The target is the growth inhibitor PemK from Streptosporangiales.

Target sequence: MSDHRFGEVWTVQLGDRQEDRLIVSGDFYHTLYGDNVLTAHVAPADMARSLTAFVVDVGDGQAAMVDRISTVAVTRLKSKVGNLPEAQLSDVRSMIGTIFGLTG

Starting nanobody binder, numbered sequentially along the chain: EVQLVESGGGLVQPGGSLRLSCTTSTSISSLRAMGWYRQAPGKQRELVASIFRLGGTDYADSMKGRFTISRDNARNTVFLEMNNLTTEDTAVYYCNAFRLSSSGSTEHYWGQGTQVTVSS

All structures and outcomes described here are computed rather than measured, and real binding may differ.

The first step changes Gly104 to Gln in the binder's CDR3 loop. The starting design has no reliable placement on the target, so the glycine's contacts are unknown. The change is predicted to decrease affinity. The variant cannot be placed reliably either, leaving the loss unexplained, and the starting design is retained.

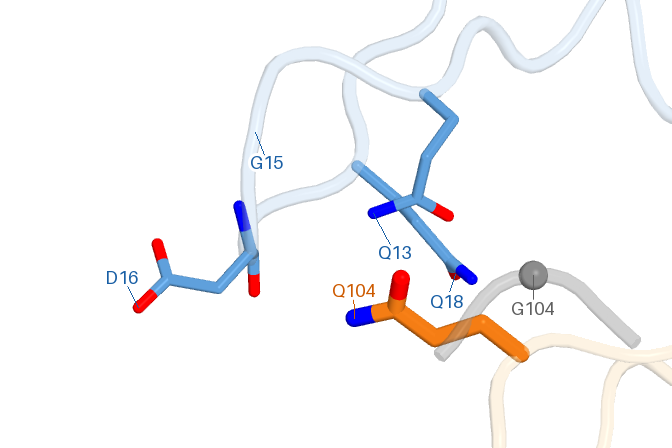
Binder Gly104 to Gln near target Gln13, Gly15, Asp16 and Gln18, with the old residue in gray, the new in orange and the target's residues in blue. Each close-up shows one of several predicted models, with close polar atoms joined by dashes; the text counts only contacts that most of the models share.

The next step changes Ser103 to His and Gly104 to Leu, two CDR3 residues without known target partners. This variant is expected to bind less tightly than the best design so far and is dropped. Both new residues are bulkier, but no dependable contacts show whether size matters.

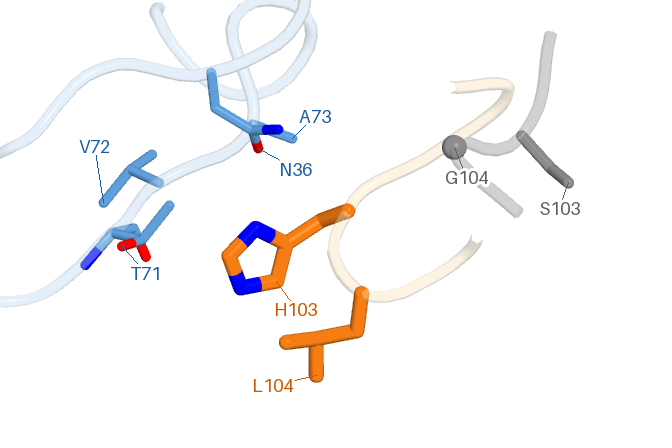
Binder Ser103 to His and Gly104 to Leu, overlaid in the variant's pose, with target Asn36, Thr71, Val72 and Ala73.

Step three changes Ser102 to Thr and Gly104 to Arg, in the same unplaced stretch of the binder. When both are made, predicted binding goes down, and neither is kept. The pose remains uncertain. Glycine may permit a loop shape that other residues disfavor, which would fit all three replacements of Gly104.

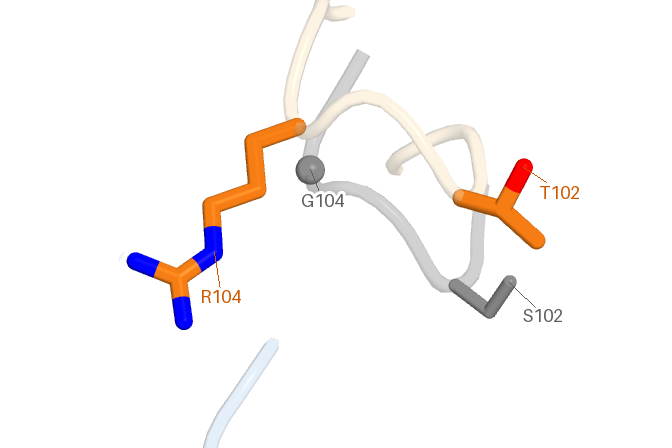
Binder Ser102 to Thr and Gly104 to Arg, overlaid in the variant's pose, with no target residue close enough to draw.

Step four changes Phe98 to Leu and Leu100 to Asp, two hydrophobic CDR3 residues with no assigned contacts. The pair weakens modelled binding and is discarded. One change removes a ring and the other adds a charge, but their effects cannot be separated, and no clear interface emerges.

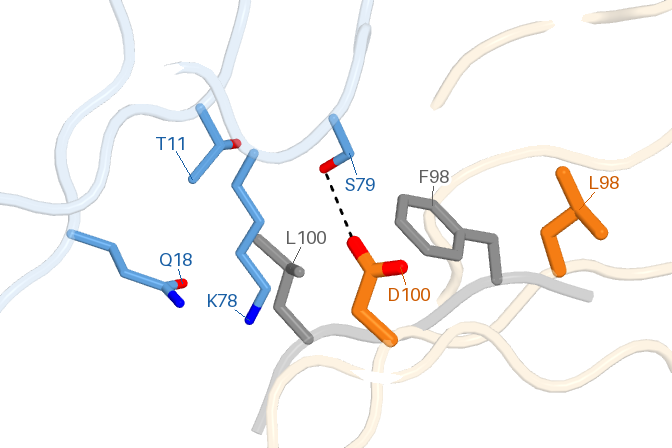
Binder Phe98 to Leu and Leu100 to Asp, with target Thr11, Gln18, Lys78 and Ser79.

Step five combines Gly55 to Thr in CDR2 with Gly104 to Phe in CDR3. Neither glycine has an established partner. The result is a predicted loss of affinity, so both glycines stay. With the binding mode still unresolved, reduced backbone freedom is only a possible cause.

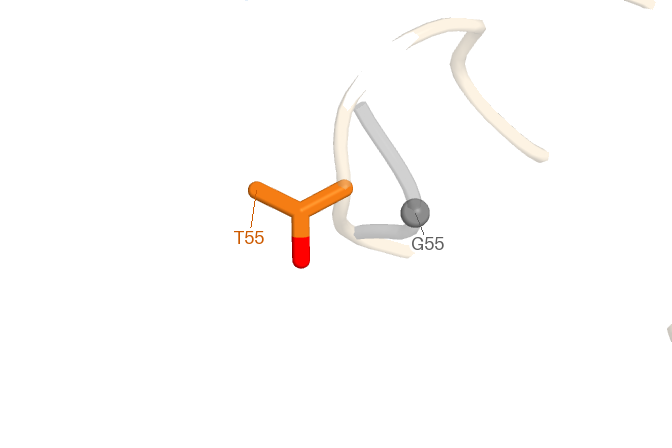
Binder Gly55 to Thr, overlaid in the variant's pose, with no target residue in drawing range.

Step six changes binder Ser103, whose contacts are undefined, to Arg. Against the target, the variant shows essentially no change in computed affinity, and the serine is kept. The position appears to tolerate a long, charged side chain, although the binder still has no settled pose.

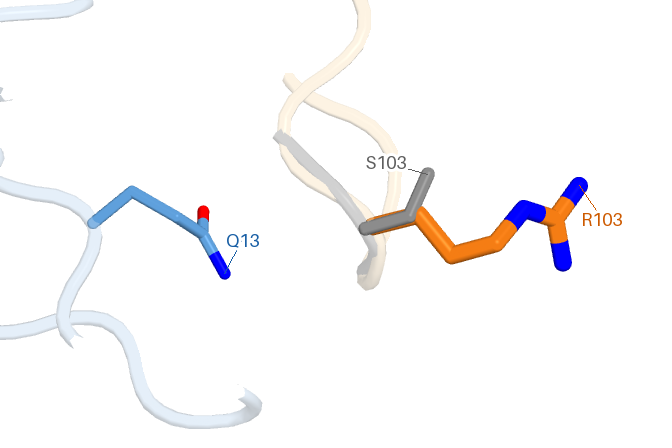
Binder Ser103 to Arg, with target Gln13.

Step seven changes Leu100 to Gly and Ser102 to Ala in CDR3, again without known starting contacts. Together they decrease the binder's predicted affinity and are set aside. The variant has no trustworthy pose, but it shares the loss of Leu100 with step four, suggesting that this side chain may be useful.

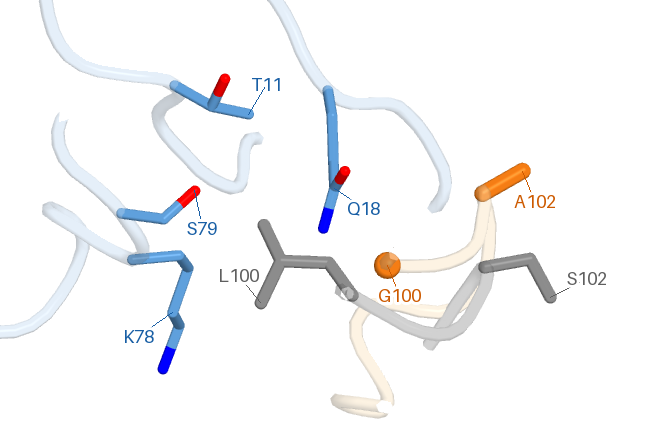
Binder Leu100 to Gly and Ser102 to Ala, with target Thr11, Gln18, Lys78 and Ser79.

Step eight pairs Gly56 to Pro in CDR2 with Ser103 to Tyr in CDR3, both at positions without defined partners. This variant is expected to bind less tightly than the best design so far, which remains the starting sequence. Proline could strain the CDR2 turn, but the placement is uncertain and the tyrosine could also be responsible.

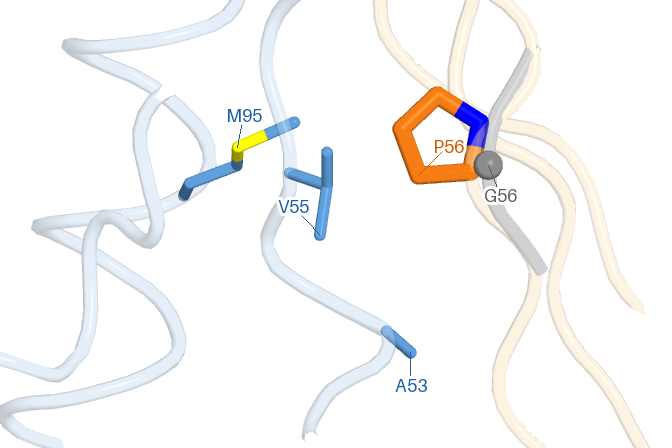
Binder Gly56 to Pro, overlaid in the variant's pose, with target Ala53, Val55 and Met95.

Step nine changes Phe52 to Tyr in CDR2 and Ser102 to Arg in CDR3. Neither original residue has assigned contacts. With both changes, predicted binding goes up, and the variant becomes the best design so far. The binder now adopts a well-defined pose on the target's strands. Its Tyr52 lies against target Lys80, Val81 and Gly82, while the backbone of its Arg102 hydrogen-bonds to target Gln18. A flat ring plausibly suits the surface left open by Gly82, although this step alone cannot credit either change.

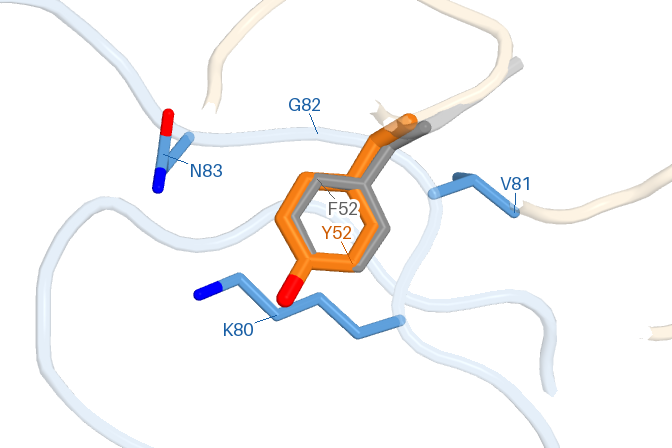
Binder Phe52 to Tyr, with target Lys80, Val81, Gly82 and Asn83.

Step ten changes Asp58 to Arg in CDR2. The aspartate forms a salt bridge with target Lys80 and a hydrogen bond to target Asn83. The change greatly weakens modelled binding, so Asp58 stays. The binder can no longer be placed with confidence. The likely cause is the loss of a short acidic side chain that reaches both partners, perhaps compounded by repulsion between arginine and lysine.

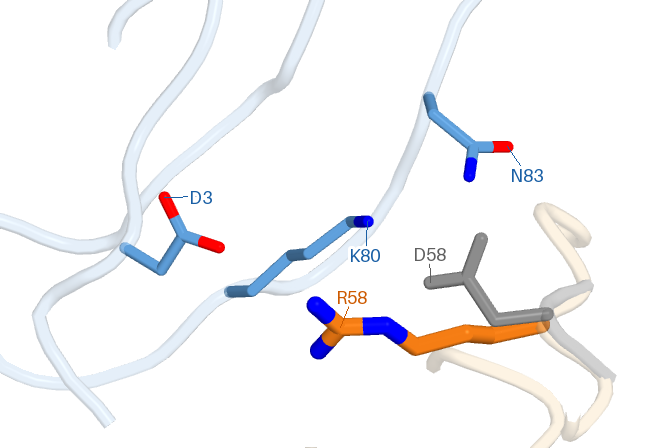
Binder Asp58 to Arg, overlaid in the earlier design's pose, with target Asp3, Lys80 and Asn83.

Step eleven changes Arg32 to Gln in CDR1. The arginine hydrogen-bonds to target Gln18 and rests against target Ser79 and Val81. The result is a large predicted gain in affinity, and the change is carried forward. Gln32 keeps that packing and hydrogen-bonds instead to target Thr11 and Ser79. Binder Arg53 also gains a hydrogen bond to target Thr11 and contact with Val81. The shorter, neutral amide probably fits these small hydroxyl-bearing residues better, and it may let Arg53 settle without a second positive charge nearby.

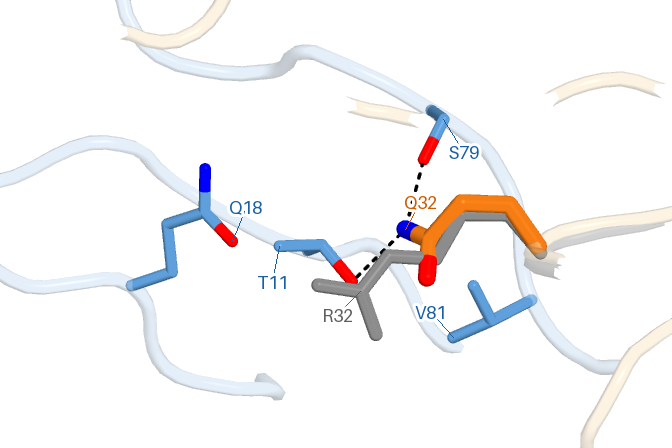
Binder Arg32 to Gln, with target Thr11, Gln18, Ser79 and Val81.

Step twelve returns binder Arg102, whose backbone now hydrogen-bonds to target Gln13, to Ser. The variant shows about the same computed affinity, and Arg102 is retained. Serine makes the same backbone bond, which probably explains why the side chain matters little. This points to Tyr52 as the likelier source of the gain in step nine, although position 32 has changed since then.

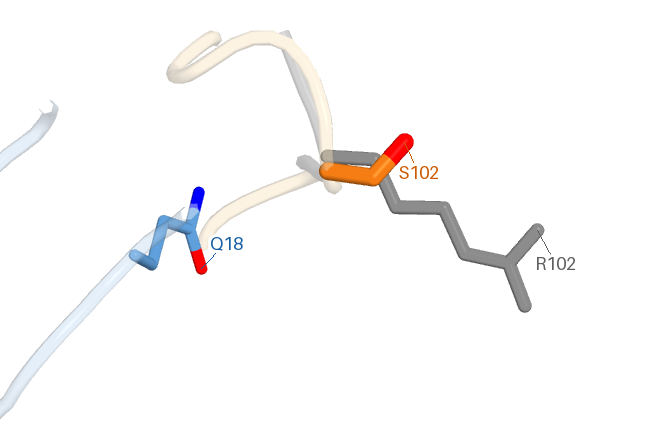
Binder Arg102 to Ser, with target Gln18.

Step thirteen changes binder Gln32 to Thr and Asp58 to Glu. The glutamine bonds to target Thr11 and Ser79 and touches Val81, while the aspartate engages target Lys80 and Asn83. The two changes sharply decrease predicted affinity and are rejected. No reliable pose remains. Threonine may be too short to reproduce the amide's bonds, and glutamate may be too long despite keeping the charge. Either could account for the loss.

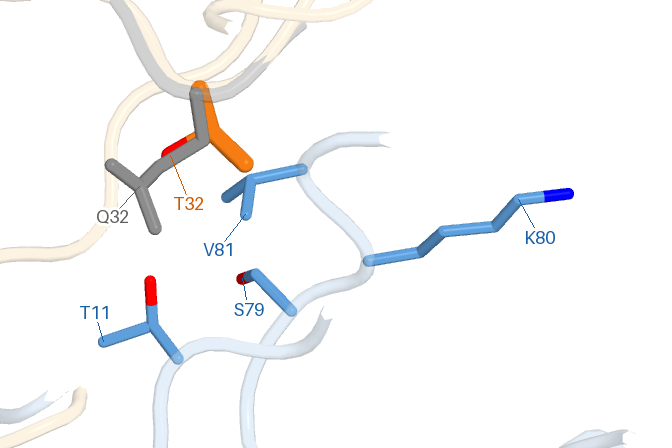
Binder Gln32 to Thr, with target Thr11, Ser79, Lys80 and Val81.

Step fourteen changes binder Tyr52 to Ser and Arg102 to Met. The tyrosine covers target Lys80, Val81 and Gly82, and the arginine's backbone bonds to target Gln13. This variant is expected to bind far less tightly than the best design so far and is dropped. Its placement becomes uncertain. Because position 102 tolerates serine, removal of the ring at 52 is the likelier cause, though methionine is not tested alone.

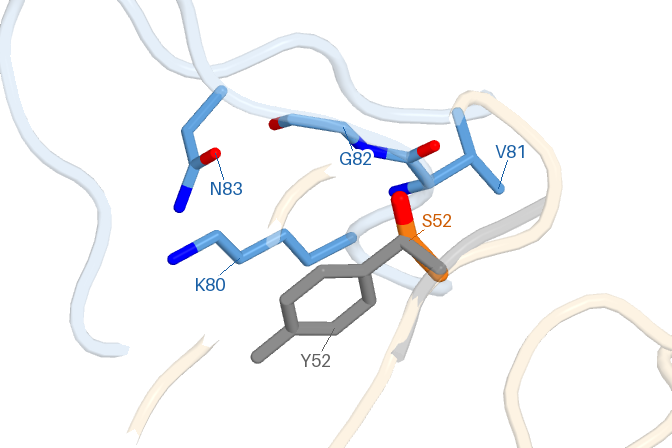
Binder Tyr52 to Ser, overlaid in the earlier design's pose, with target Lys80, Val81, Gly82 and Asn83.

Step fifteen changes Thr57 to Asp in CDR2 and Phe98 to Asp in CDR3. The threonine's backbone hydrogen-bonds to target Asn83, and the phenylalanine sits against target Ser79. With both changes, predicted binding rises, and both are carried forward. Asp57 keeps the backbone bond, while Asp98 has no persistent target contact. Elsewhere, binder Arg53 and Gly55 gain backbone-to-backbone hydrogen bonds with target Val81 and Asn83, respectively, and binder Thr106 bonds to the backbone of target Lys78. Binder Leu54 loses contact with target Gly59. The benefit seems indirect, perhaps from closer alignment of CDR2 with the target strand or from added negative charge near a lysine-bearing surface. It cannot be assigned to one aspartate.

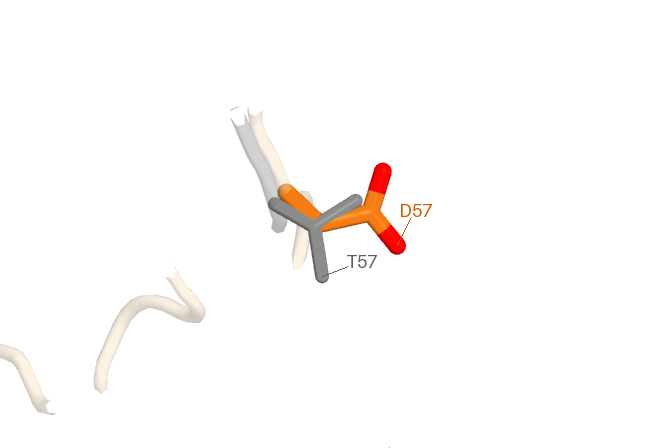
Binder Thr57 to Asp, with no target residue near enough to show.

Step sixteen changes binder Tyr52 to Trp and Leu100 to Trp. The tyrosine lies along target Lys80 through Gly82, and the leucine nestles against target Thr11, Gln18 and Lys78. The pair greatly weakens modelled binding and is discarded. The defined pose is lost, possibly because one or both sites cannot accommodate tryptophan's larger ring system.

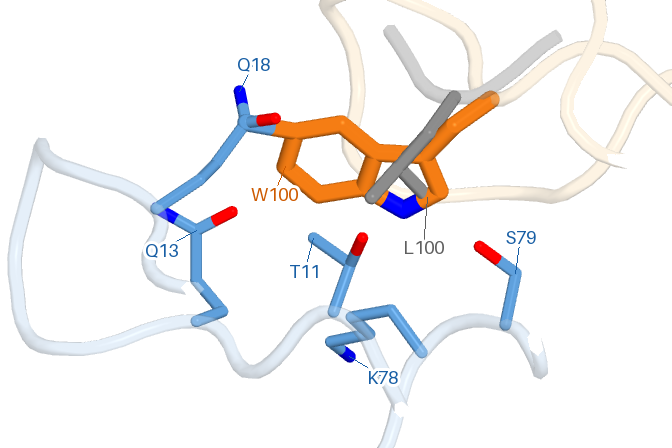
Binder Leu100 to Trp, with target Thr11, Gln13, Gln18, Lys78 and Ser79.

The best design overall comes from step fifteen and carries Arg32 to Gln, Phe52 to Tyr, Thr57 to Asp, Phe98 to Asp and Ser102 to Arg. It has a confidently modelled interface and is predicted to bind far better than the starting design.

Final sequence: EVQLVESGGGLVQPGGSLRLSCTTSTSISSLQAMGWYRQAPGKQRELVASIYRLGGDDYADSMKGRFTISRDNARNTVFLEMNNLTTEDTAVYYCNADRLSRSGSTEHYWGQGTQVTVSS

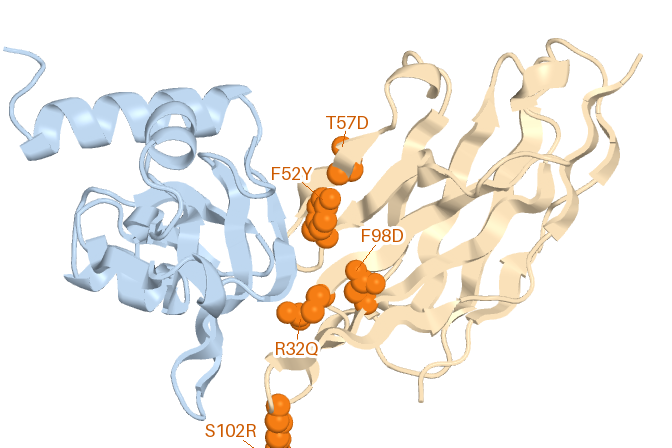
The whole final complex, with the target in pale blue, the binder in pale orange and side chains that differ from the start as orange spheres.

The predictions favor a binder that lays CDR2 along the target strand running from Lys78 to Asn83. This calls for a tyrosine at binder position 52, over target Lys80 through Gly82, and an aspartate at 58, reaching target Lys80 and Asn83. Binder residues 53 to 55 pair with the target backbone, while Arg53 adds a salt bridge to target Asp20 and Leu54 meets target Val9, Val58 and Val81. In CDR1, a neutral glutamine is preferred at 32, beside target Thr11, Ser79 and Val81. In CDR3, a medium-sized hydrophobic leucine suits position 100, whereas 101 and 102 bond through their backbones, and 102 accepts serine or arginine. Aspartates at binder positions 57 and 98 are favored as a pair.

The predictions argue against arginine at binder position 32 or 58. On the evidence of paired changes only, they also disfavor threonine at 32, glutamate at 58, serine or tryptophan at 52, and glycine, aspartate or tryptophan at 100. Binder Gly104 is best left in place, although its replacements are tested only in the starting design.